# Editing a nanobody against a DUF930 domain-containing protein

The target is a DUF930 domain-containing protein from Hyphomicrobiales, and the binder is a nanobody. Residues are numbered sequentially along each chain.

Target sequence: MVRTAVASIIAALILFSGPASASDKLQKHLEDILKRMDPATRLEQVCDAEAMKRINRDNRELRIDRSVVSAITEPRVKGDTLSGSGAAFRSRGKWYQYSFTCKATPDRLRVISFEYKVGHEIPEAQWSQHGLYQ

Starting nanobody: QVQLQESGGGLVQPGGSLRLSCAASGLPLEFYDASWYRQAPGKERELVATTRAADGSTQYADSVKGRFTISRDNAKNTVSLQMNSLKPEDTAVYYCNLIFTLGRIGVEYWGQGTQVTVSS

Structure prediction before any mutation:
Amino acid sequence: MVRTAVASIIAALILFSGPASASDKLQKHLEDILKRMDPATRLEQVCDAEAMKRINRDNRELRIDRSVVSAITEPRVKGDTLSGSGAAFRSRGKWYQYSFTCKATPDRLRVISFEYKVGHEIPEAQWSQHGLYQ
Amino acid sequence: QVQLQESGGGLVQPGGSLRLSCAASGLPLEFYDASWYRQAPGKERELVATTRAADGSTQYADSVKGRFTISRDNAKNTVSLQMNSLKPEDTAVYYCNLIFTLGRIGVEYWGQGTQVTVSS
């Protein structure tokens, strides 16, 4: 069976895969990058990556290309689970709030489960105070 | 081990053309935003052209629009800059830049640069 996988920031759609699918290449490359980060940063970044993957999968029209789980408020850490209501993603040049719960593997290189709820657009006047940019 | 190797620079007369190439190794180019920058002697490095990983869109500095074309070949892991109608003010070292952004953190790589000299 051919499966299609594309990194959410690439916006590539479902394709039949060949050897080592694009999703596998991205995952391996992502893990290589994440291994260089301290564990706290790794948890945030692996959850950001999963948010883009899941939200783009569920909402293909959004074409999100950035996620910041700590944008508005710092998320709560419990074990290898990160959760919060102050995350933001960028969709077609605009930022939107979202809430989420993200459980990572113990090494924080992969995500076990991810749930989210999309919120409202963040007014452009508020972007800079949250470190959000075009 | 990540490496970016620029090539294709050289000496050319005004009105001539050059094609720069940036070969990436140790990373899958398809996930990176790619840009060309240039730096003339005594000046700050400036953005020349960008091609985005997500949708392939491009942006150009005003000074090169209509003359330069950025392109990528993800299968060959290369980014190119076709430079036409070259002018003496295009003389600079040209650098390849790749960025993969993850949350607030960007992973960024630079090449060593290739010299372009436009003079009669």
């Amino acid at each position: 069976m051919v499966r299609t996988a594309v990194a959410s920031i690439i916006a590539a759609l479902i394709l039949f895969s060949g050897p080592a699918s694009a999703s596998d290449k991205l995952q391996k490359h992502l893990e290589d990058i994440l291994k260089r980060m301290d564990p706290a940063t790794r948890l945030e970044q692996v959850c950001d990556a999963e948010a883009m993957k899941r939200i783009n999968r569920d909402n293909r029209e959004l074409r999100i290309d950035r996620s910041v789980v700590s944008a508005i408020t710092e998320p709560r850490v419990k074990g290898d689970t990160l959760s919060g209501s102050g995350a933001a993603f960028r969709s077609r040049g605009k930022w939107y709030q979202y809430s989420f719960t993200c459980k990572a593997t113990p090494d924080r290189l992969r995500v076990i489960s991810f749930e989210y709820k999309v919120g409202h657009e963040i007014p452009e006047a508020q972007w800079s105070q949250h470190g959000l940019y075009q | 081990q990540v490496q970016l190797q620029e090539s294709g620079g050289g000496l050319v007369q005004p009105g001539g053309s050059l094609r720069l190439s940036c070969a990436a190794s140790g990373l899958p180019l398809e996930f990176y935003d790619a840009s060309w920058y240039r730096q003339a002697p005594g000046k700050e490095r400036e953005l020349v052209a960008t091609t985005r990983a997500a949708d392939g869109s491009t942006q150009y500095a005003d000074s090169v629009k209509g003359r330069f074309t950025i392109s990528r070949d993800n299968a060959k892991n290369t980014v190119s800059l076709q430079m036409n109608s070259l002018k003496p003010e295009d003389t600079a070292v040209y650098y390849c830049n790749l960025i993969f952004t993850l949350g607030r953190i960007g992973v960024e790589y630079w090449g060593q640069g290739t010299q372009v000299t436009v003079s009669s």

The structures, and every change in binding reported here, are computed predictions, not measurements.

## CDR2 and the CDR3 loop

The first mutant carries A54R, in CDR2 of the nanobody. It is a far poorer predicted binder than the starting design, which remains the current lead. A54 makes no steady contact with the target, so no lost contact accounts for the result. With arginine in its place, the model no longer finds a placement it trusts. The long, charged side chain may simply be hard to accommodate here, but the contacts do not show why.

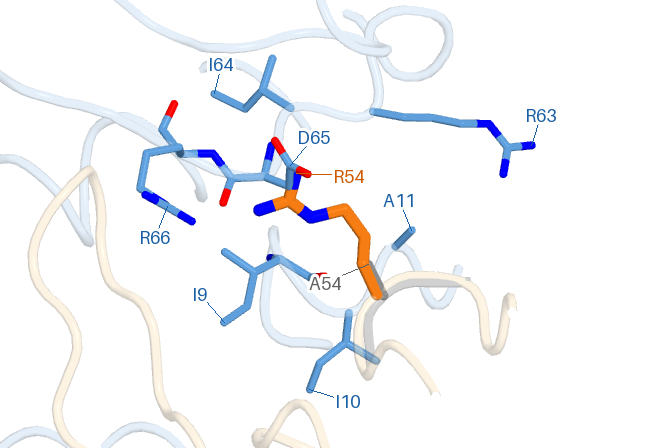
A54R laid onto the earlier design's pose, near the target's R63, D65 and R66, with the old side chain in gray, the new one in orange and the target's residues in blue. Dashes in these pictures mark polar contacts in a single prediction; the text counts only contacts that most of the models share.

The next mutant combines two edits, A54G in CDR2 and L102A in CDR3. Together they are predicted to impair binding severely, and the lead stands. A54 again has no steady contact to lose, whereas L102 packs against the target's L30, Q45 and A49. Alanine is much smaller than leucine and probably fills that space poorly. Because the edits are made together, however, the loss cannot be assigned to either one.

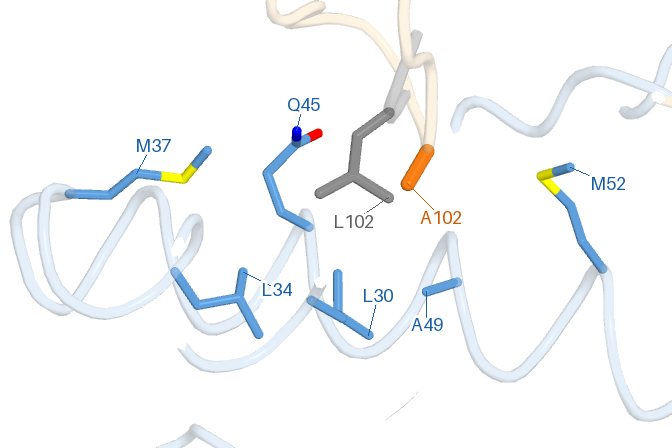
L102A, with the target's L30, Q45 and A49 among the residues drawn.

F100R, in CDR3, is tried next. This mutant is also a far poorer predicted binder, and it is set aside. In the lead, F100 lies against L26 and I33, two greasy residues on a target helix. Arginine brings a positive charge to a place where an aromatic ring sat among hydrophobic side chains. That mismatch is a likely reason, at least in this pose, why no reliable complex is predicted.

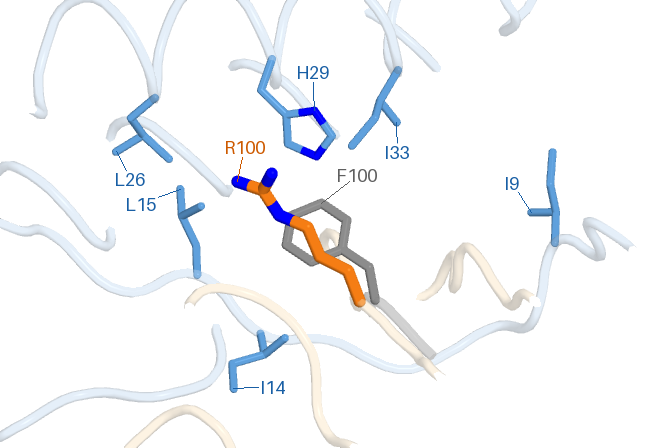
F100R, with the target's L26, H29 and I33 among the residues drawn.

Another CDR3 mutant carries G106R. It is predicted to improve binding and becomes the current lead. Neither G106 nor R106 holds a steady contact with the target, so the gain does not come from a visible new interaction at this position. The whole pose shifts, though, and the edit may act through that shift. The contacts leave the cause open.

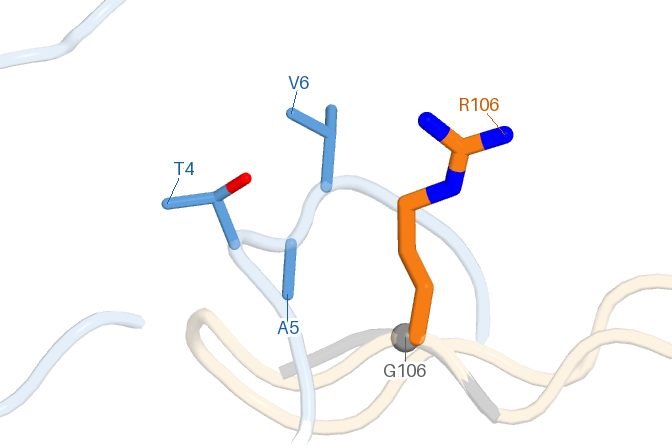
G106R, with the target's T4, A5 and V6 drawn.

## CDR1 and CDR3 along the target's helices

The next mutant pairs E30D, in CDR1, with F100R, in CDR3, now on the lead that carries R106. The pair is a better predicted binder, and both edits are carried forward. E30 has a salt bridge with the target's K25, while D30 packs against L26 instead. F100 packs on I33, while R100 makes only slight contact with M52. The pose moves again: P28 gains contact with L26, and F31 gains L30 and I33 while leaving K25. L102 loses A49. The broader hydrophobic contact of F31 may outweigh what is given up, but neither edit can be credited on its own.

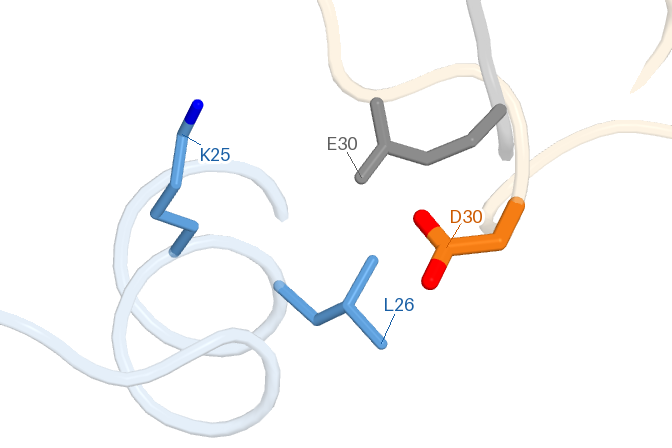
E30D, with the target's K25 and L26 drawn.

G103D changes a glycine in CDR3. It is predicted to impair binding severely, so the lead is unchanged. The backbone of G103 hydrogen-bonds to the target's Q45. Aspartate could in principle keep a backbone bond, but it adds a charged side chain where glycine has none. Crowding at this close contact is a plausible reason that the model loses confidence in the complex.

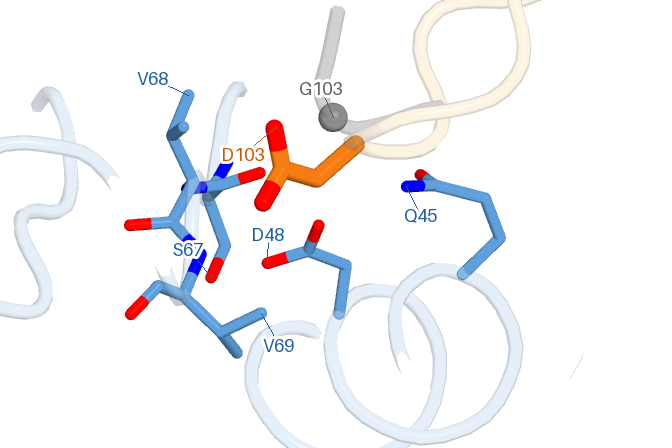
G103D laid onto the earlier design's pose, with the target's Q45, D48 and S67 among the residues drawn.

Y32I, in CDR1, is a far poorer predicted binder than the current lead and goes no further. Y32 both packs on the target's H29 and hydrogen-bonds to it. Isoleucine is hydrophobic, but it has neither the aromatic ring nor a polar group in its side chain. Losing both features probably explains why no dependable pose is predicted.

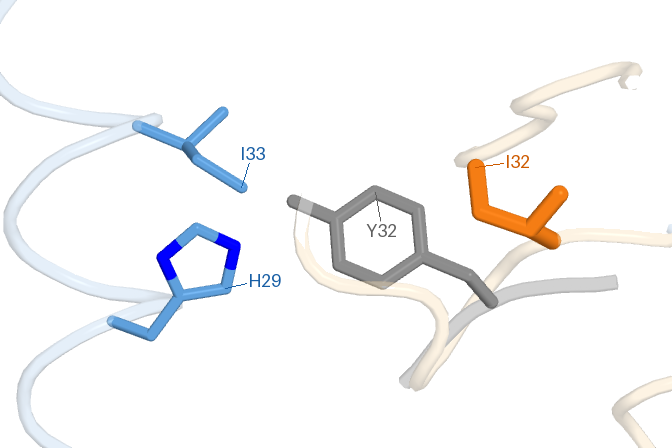
Y32I, with the target's H29 and I33 drawn.

R104K swaps one positively charged CDR3 residue for another. Predicted binding is essentially unchanged, and the lead is kept as it is. The side chain of R104 packs on the target's V68 and hydrogen-bonds to the backbone of S70, A71 and H130. K104 keeps the packing on V68 and hydrogen-bonds to S70, though it reaches fewer partners. The retained positive charge may be what lets lysine stand in for arginine.

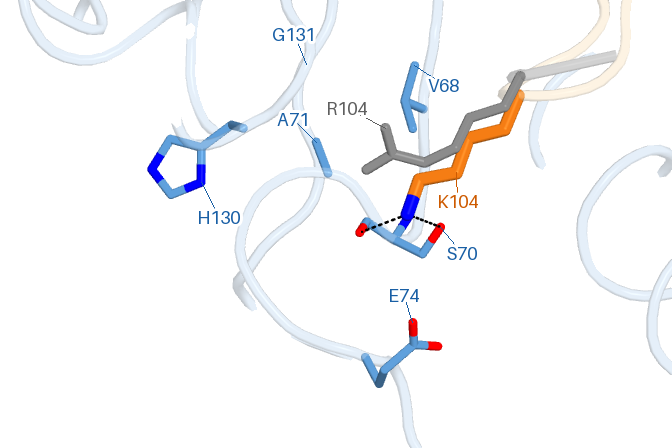
R104K, with the target's V68, S70, A71 and H130 among the residues drawn.

L102V makes a small change to a hydrophobic CDR3 side chain. Even so, the mutant is a far poorer predicted binder, and L102 is retained. In the current lead, L102 packs against the target's L30 and Q45. Valine is equally greasy but shorter, so it may not fill the same space. Here the edit stands alone, and the predicted loss belongs to this position.

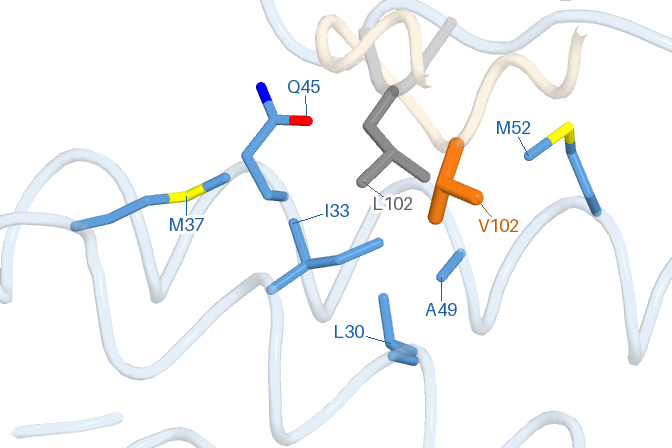
L102V, with the target's L30, Q45 and A49 among the residues drawn.

## CDR1 and the end of CDR3 over L26 to I33

D30Y returns to CDR1. It is predicted to impair binding severely, and D30 stays. D30 packs on the target's L26, but Y30 finds no steady contact. Its neighbors suffer as well: F31 loses L30 and I33, and Y32 no longer packs on H29. A new salt bridge between the nanobody's D33 and the target's R66 does not make up for this. The bulk of tyrosine probably disturbs the loop around it.

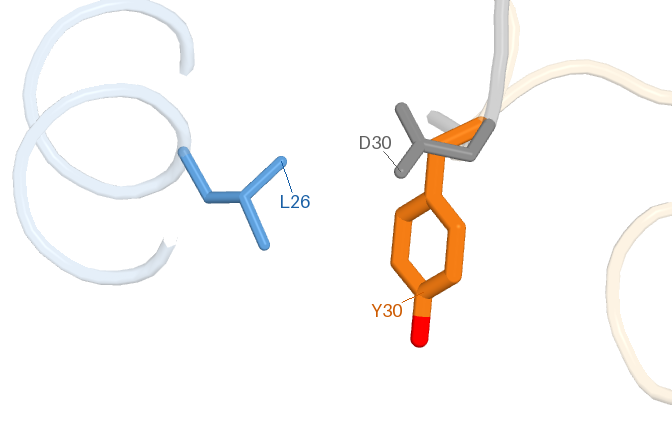
D30Y, with the target's L26 drawn.

F31L, next door, is a poorer predicted binder than the current lead and is not adopted. F31 packs across the target's L26, H29, L30 and I33, whereas L31 holds none of them steadily. D30 also loses L26, L102 loses L30, and the salt bridge between the nanobody's R52 and the target's D65 disappears. The gains are a backbone hydrogen bond from G26 to H29 and packing of L27 on H29. Leucine lacks the broad aromatic face of phenylalanine, which may be why it cannot hold this patch.

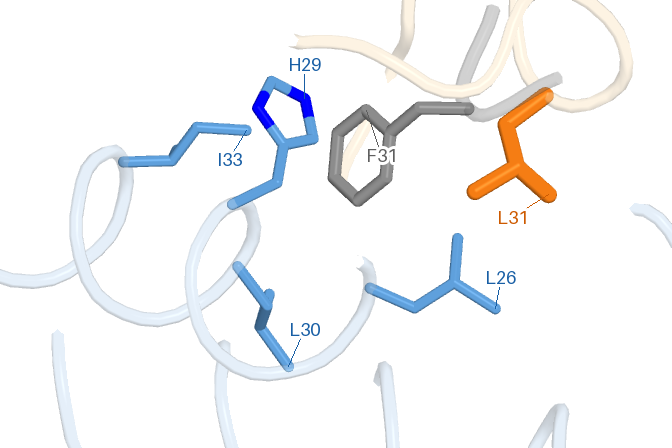
F31L, with the target's L26, H29, L30 and I33 drawn.

V107I adds a little hydrophobic bulk near the end of CDR3. This mutant is predicted to improve binding, and it becomes the current lead. V107 grazes the target's I33, while I107 packs firmly against it. The extra bulk plausibly accounts for the closer fit. The side chain of R104 also adjusts, gaining a hydrogen bond to the backbone of G131 and giving up the one to S70.

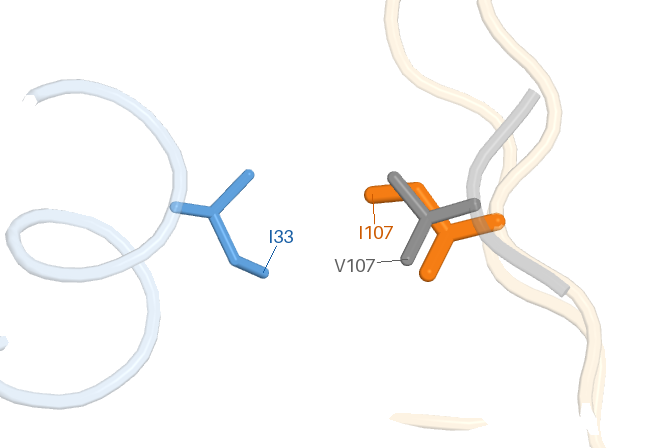
V107I, with the target's I33 drawn.

F31L is then repeated on this new lead. It is a far poorer predicted binder, so F31 is kept. L31 again makes no steady contact in place of the four residues that F31 covers. D30 loses L26, L102 exchanges L30 for A49, and the salt bridge between the nanobody's D55 and the target's R63 is lost. The same inference applies as before: leucine does not replace the aromatic ring.

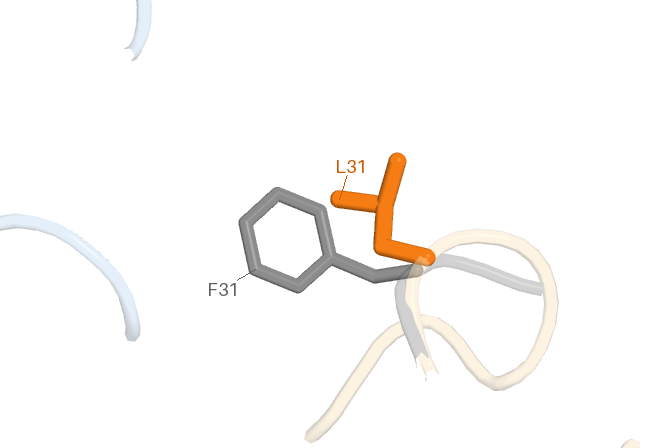
F31L, with the old binder laid onto the new pose and no target residue close enough to be drawn.

## CDR3 beside the H130 loop, and the neighboring loops

R104Y replaces the arginine with an aromatic residue. It is predicted to impair binding severely, and the lead stands. Y104 still packs on the target's V68 and still hydrogen-bonds to the backbone of H130, but the bond to the backbone of G131 is gone. One lost bond may not be the whole story. Tyrosine also lacks the positive charge that arginine and lysine share, which is a likely contributor.

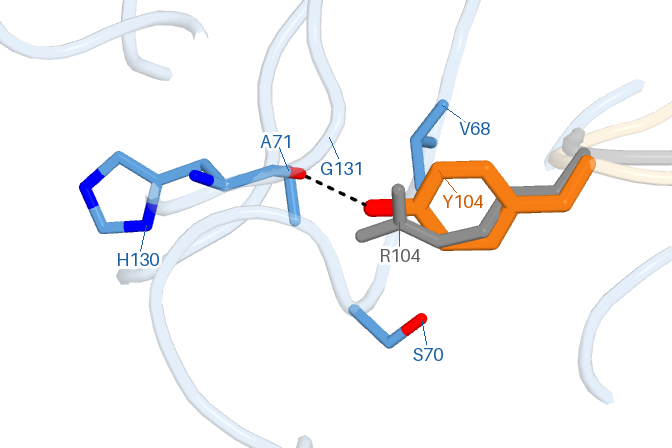
R104Y, with the target's V68, S70, H130 and G131 among the residues drawn.

S57G, in CDR2, leaves predicted binding about level with the current lead, and it is not carried forward. Neither serine nor glycine makes a steady contact with the target here. The small change in side chain therefore has little to act on directly, in keeping with the flat result.

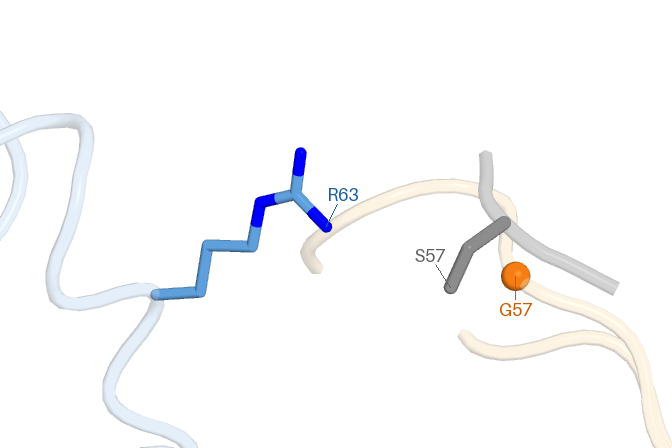
S57G, with the target's R63 drawn.

G103F places a large aromatic side chain at the CDR3 glycine. The mutant is a far poorer predicted binder, and G103 remains. The backbone of G103 hydrogen-bonds to the target's Q45, and with phenylalanine no trustworthy pose emerges. Phenylalanine is uncharged, so charge cannot be the problem in this case. Added size is the simpler inference.

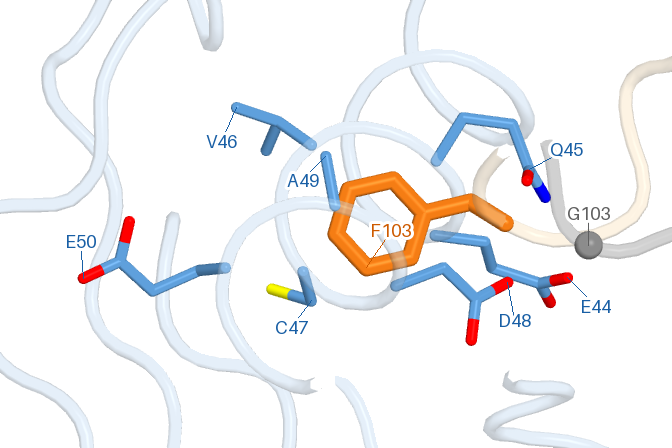
G103F laid onto the earlier design's pose, with the target's Q45, D48 and A49 among the residues drawn.

Y32N, in CDR1, is predicted to impair binding severely, and it is not adopted. Y32 packs on the target's H29 and hydrogen-bonds to it. Asparagine is polar and can form hydrogen bonds, but it has no aromatic ring. Polarity alone therefore seems not to be enough, and the model again fails to place the nanobody with confidence.

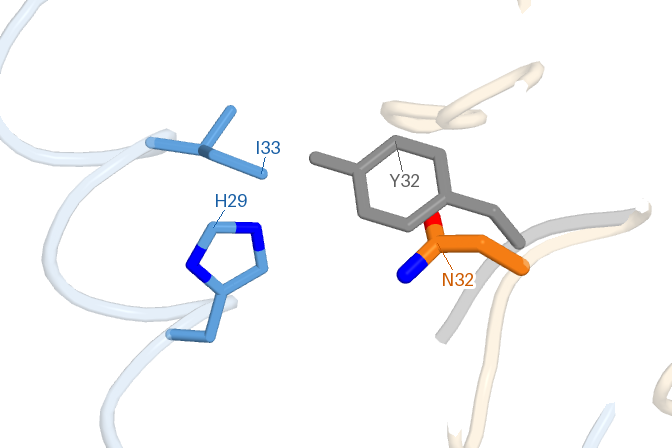
Y32N laid onto the earlier design's pose, with the target's H29 and I33 drawn.

## The final design

The best design is the lead established by V107I. It differs from the start by E30D, F100R, G106R and V107I, and it is a far better predicted binder than the starting nanobody.

Final nanobody: QVQLQESGGGLVQPGGSLRLSCAASGLPLDFYDASWYRQAPGKERELVATTRAADGSTQYADSVKGRFTISRDNAKNTVSLQMNSLKPEDTAVYYCNLIRTLGRIRIEYWGQGTQVTVSS

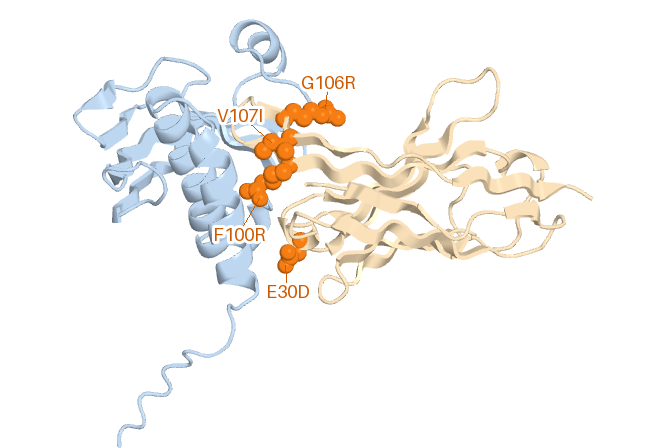
The whole final complex, with the target in pale blue, the binder in pale orange and the side chains that differ from the start as orange spheres.

## What this target wants from a binder

The predictions favor a hydrophobic and aromatic surface laid along the target's helix from L26 to I33. F31 is central to it, and leucine fails there on two different leads. Y32 should keep both its ring and its hydrogen bond to H29, since neither isoleucine nor asparagine suffices. L102 needs its full length, as valine is already too little. At position 107, isoleucine is favored over valine for its packing on I33.

Beside the helix, G103 is best left as glycine, because both a charged and an aromatic replacement fail. Position 104 calls for a positive charge near V68 and the H130 loop: lysine holds level with arginine, but tyrosine does not.

Other lessons are less certain. Aspartate at position 30 and arginine at 100 are favored together, on a lead that already carries R106. F100R alone fails on the starting design, so their separate contributions are unresolved. Tyrosine at 30 is best avoided. R106 is favored without any steady contact to explain it. In CDR2, arginine at 54 is disfavored, while glycine at 57 changes little. P28, T101, I105 and D55 also touch the target in the final model, but they are never varied, so their importance remains untested.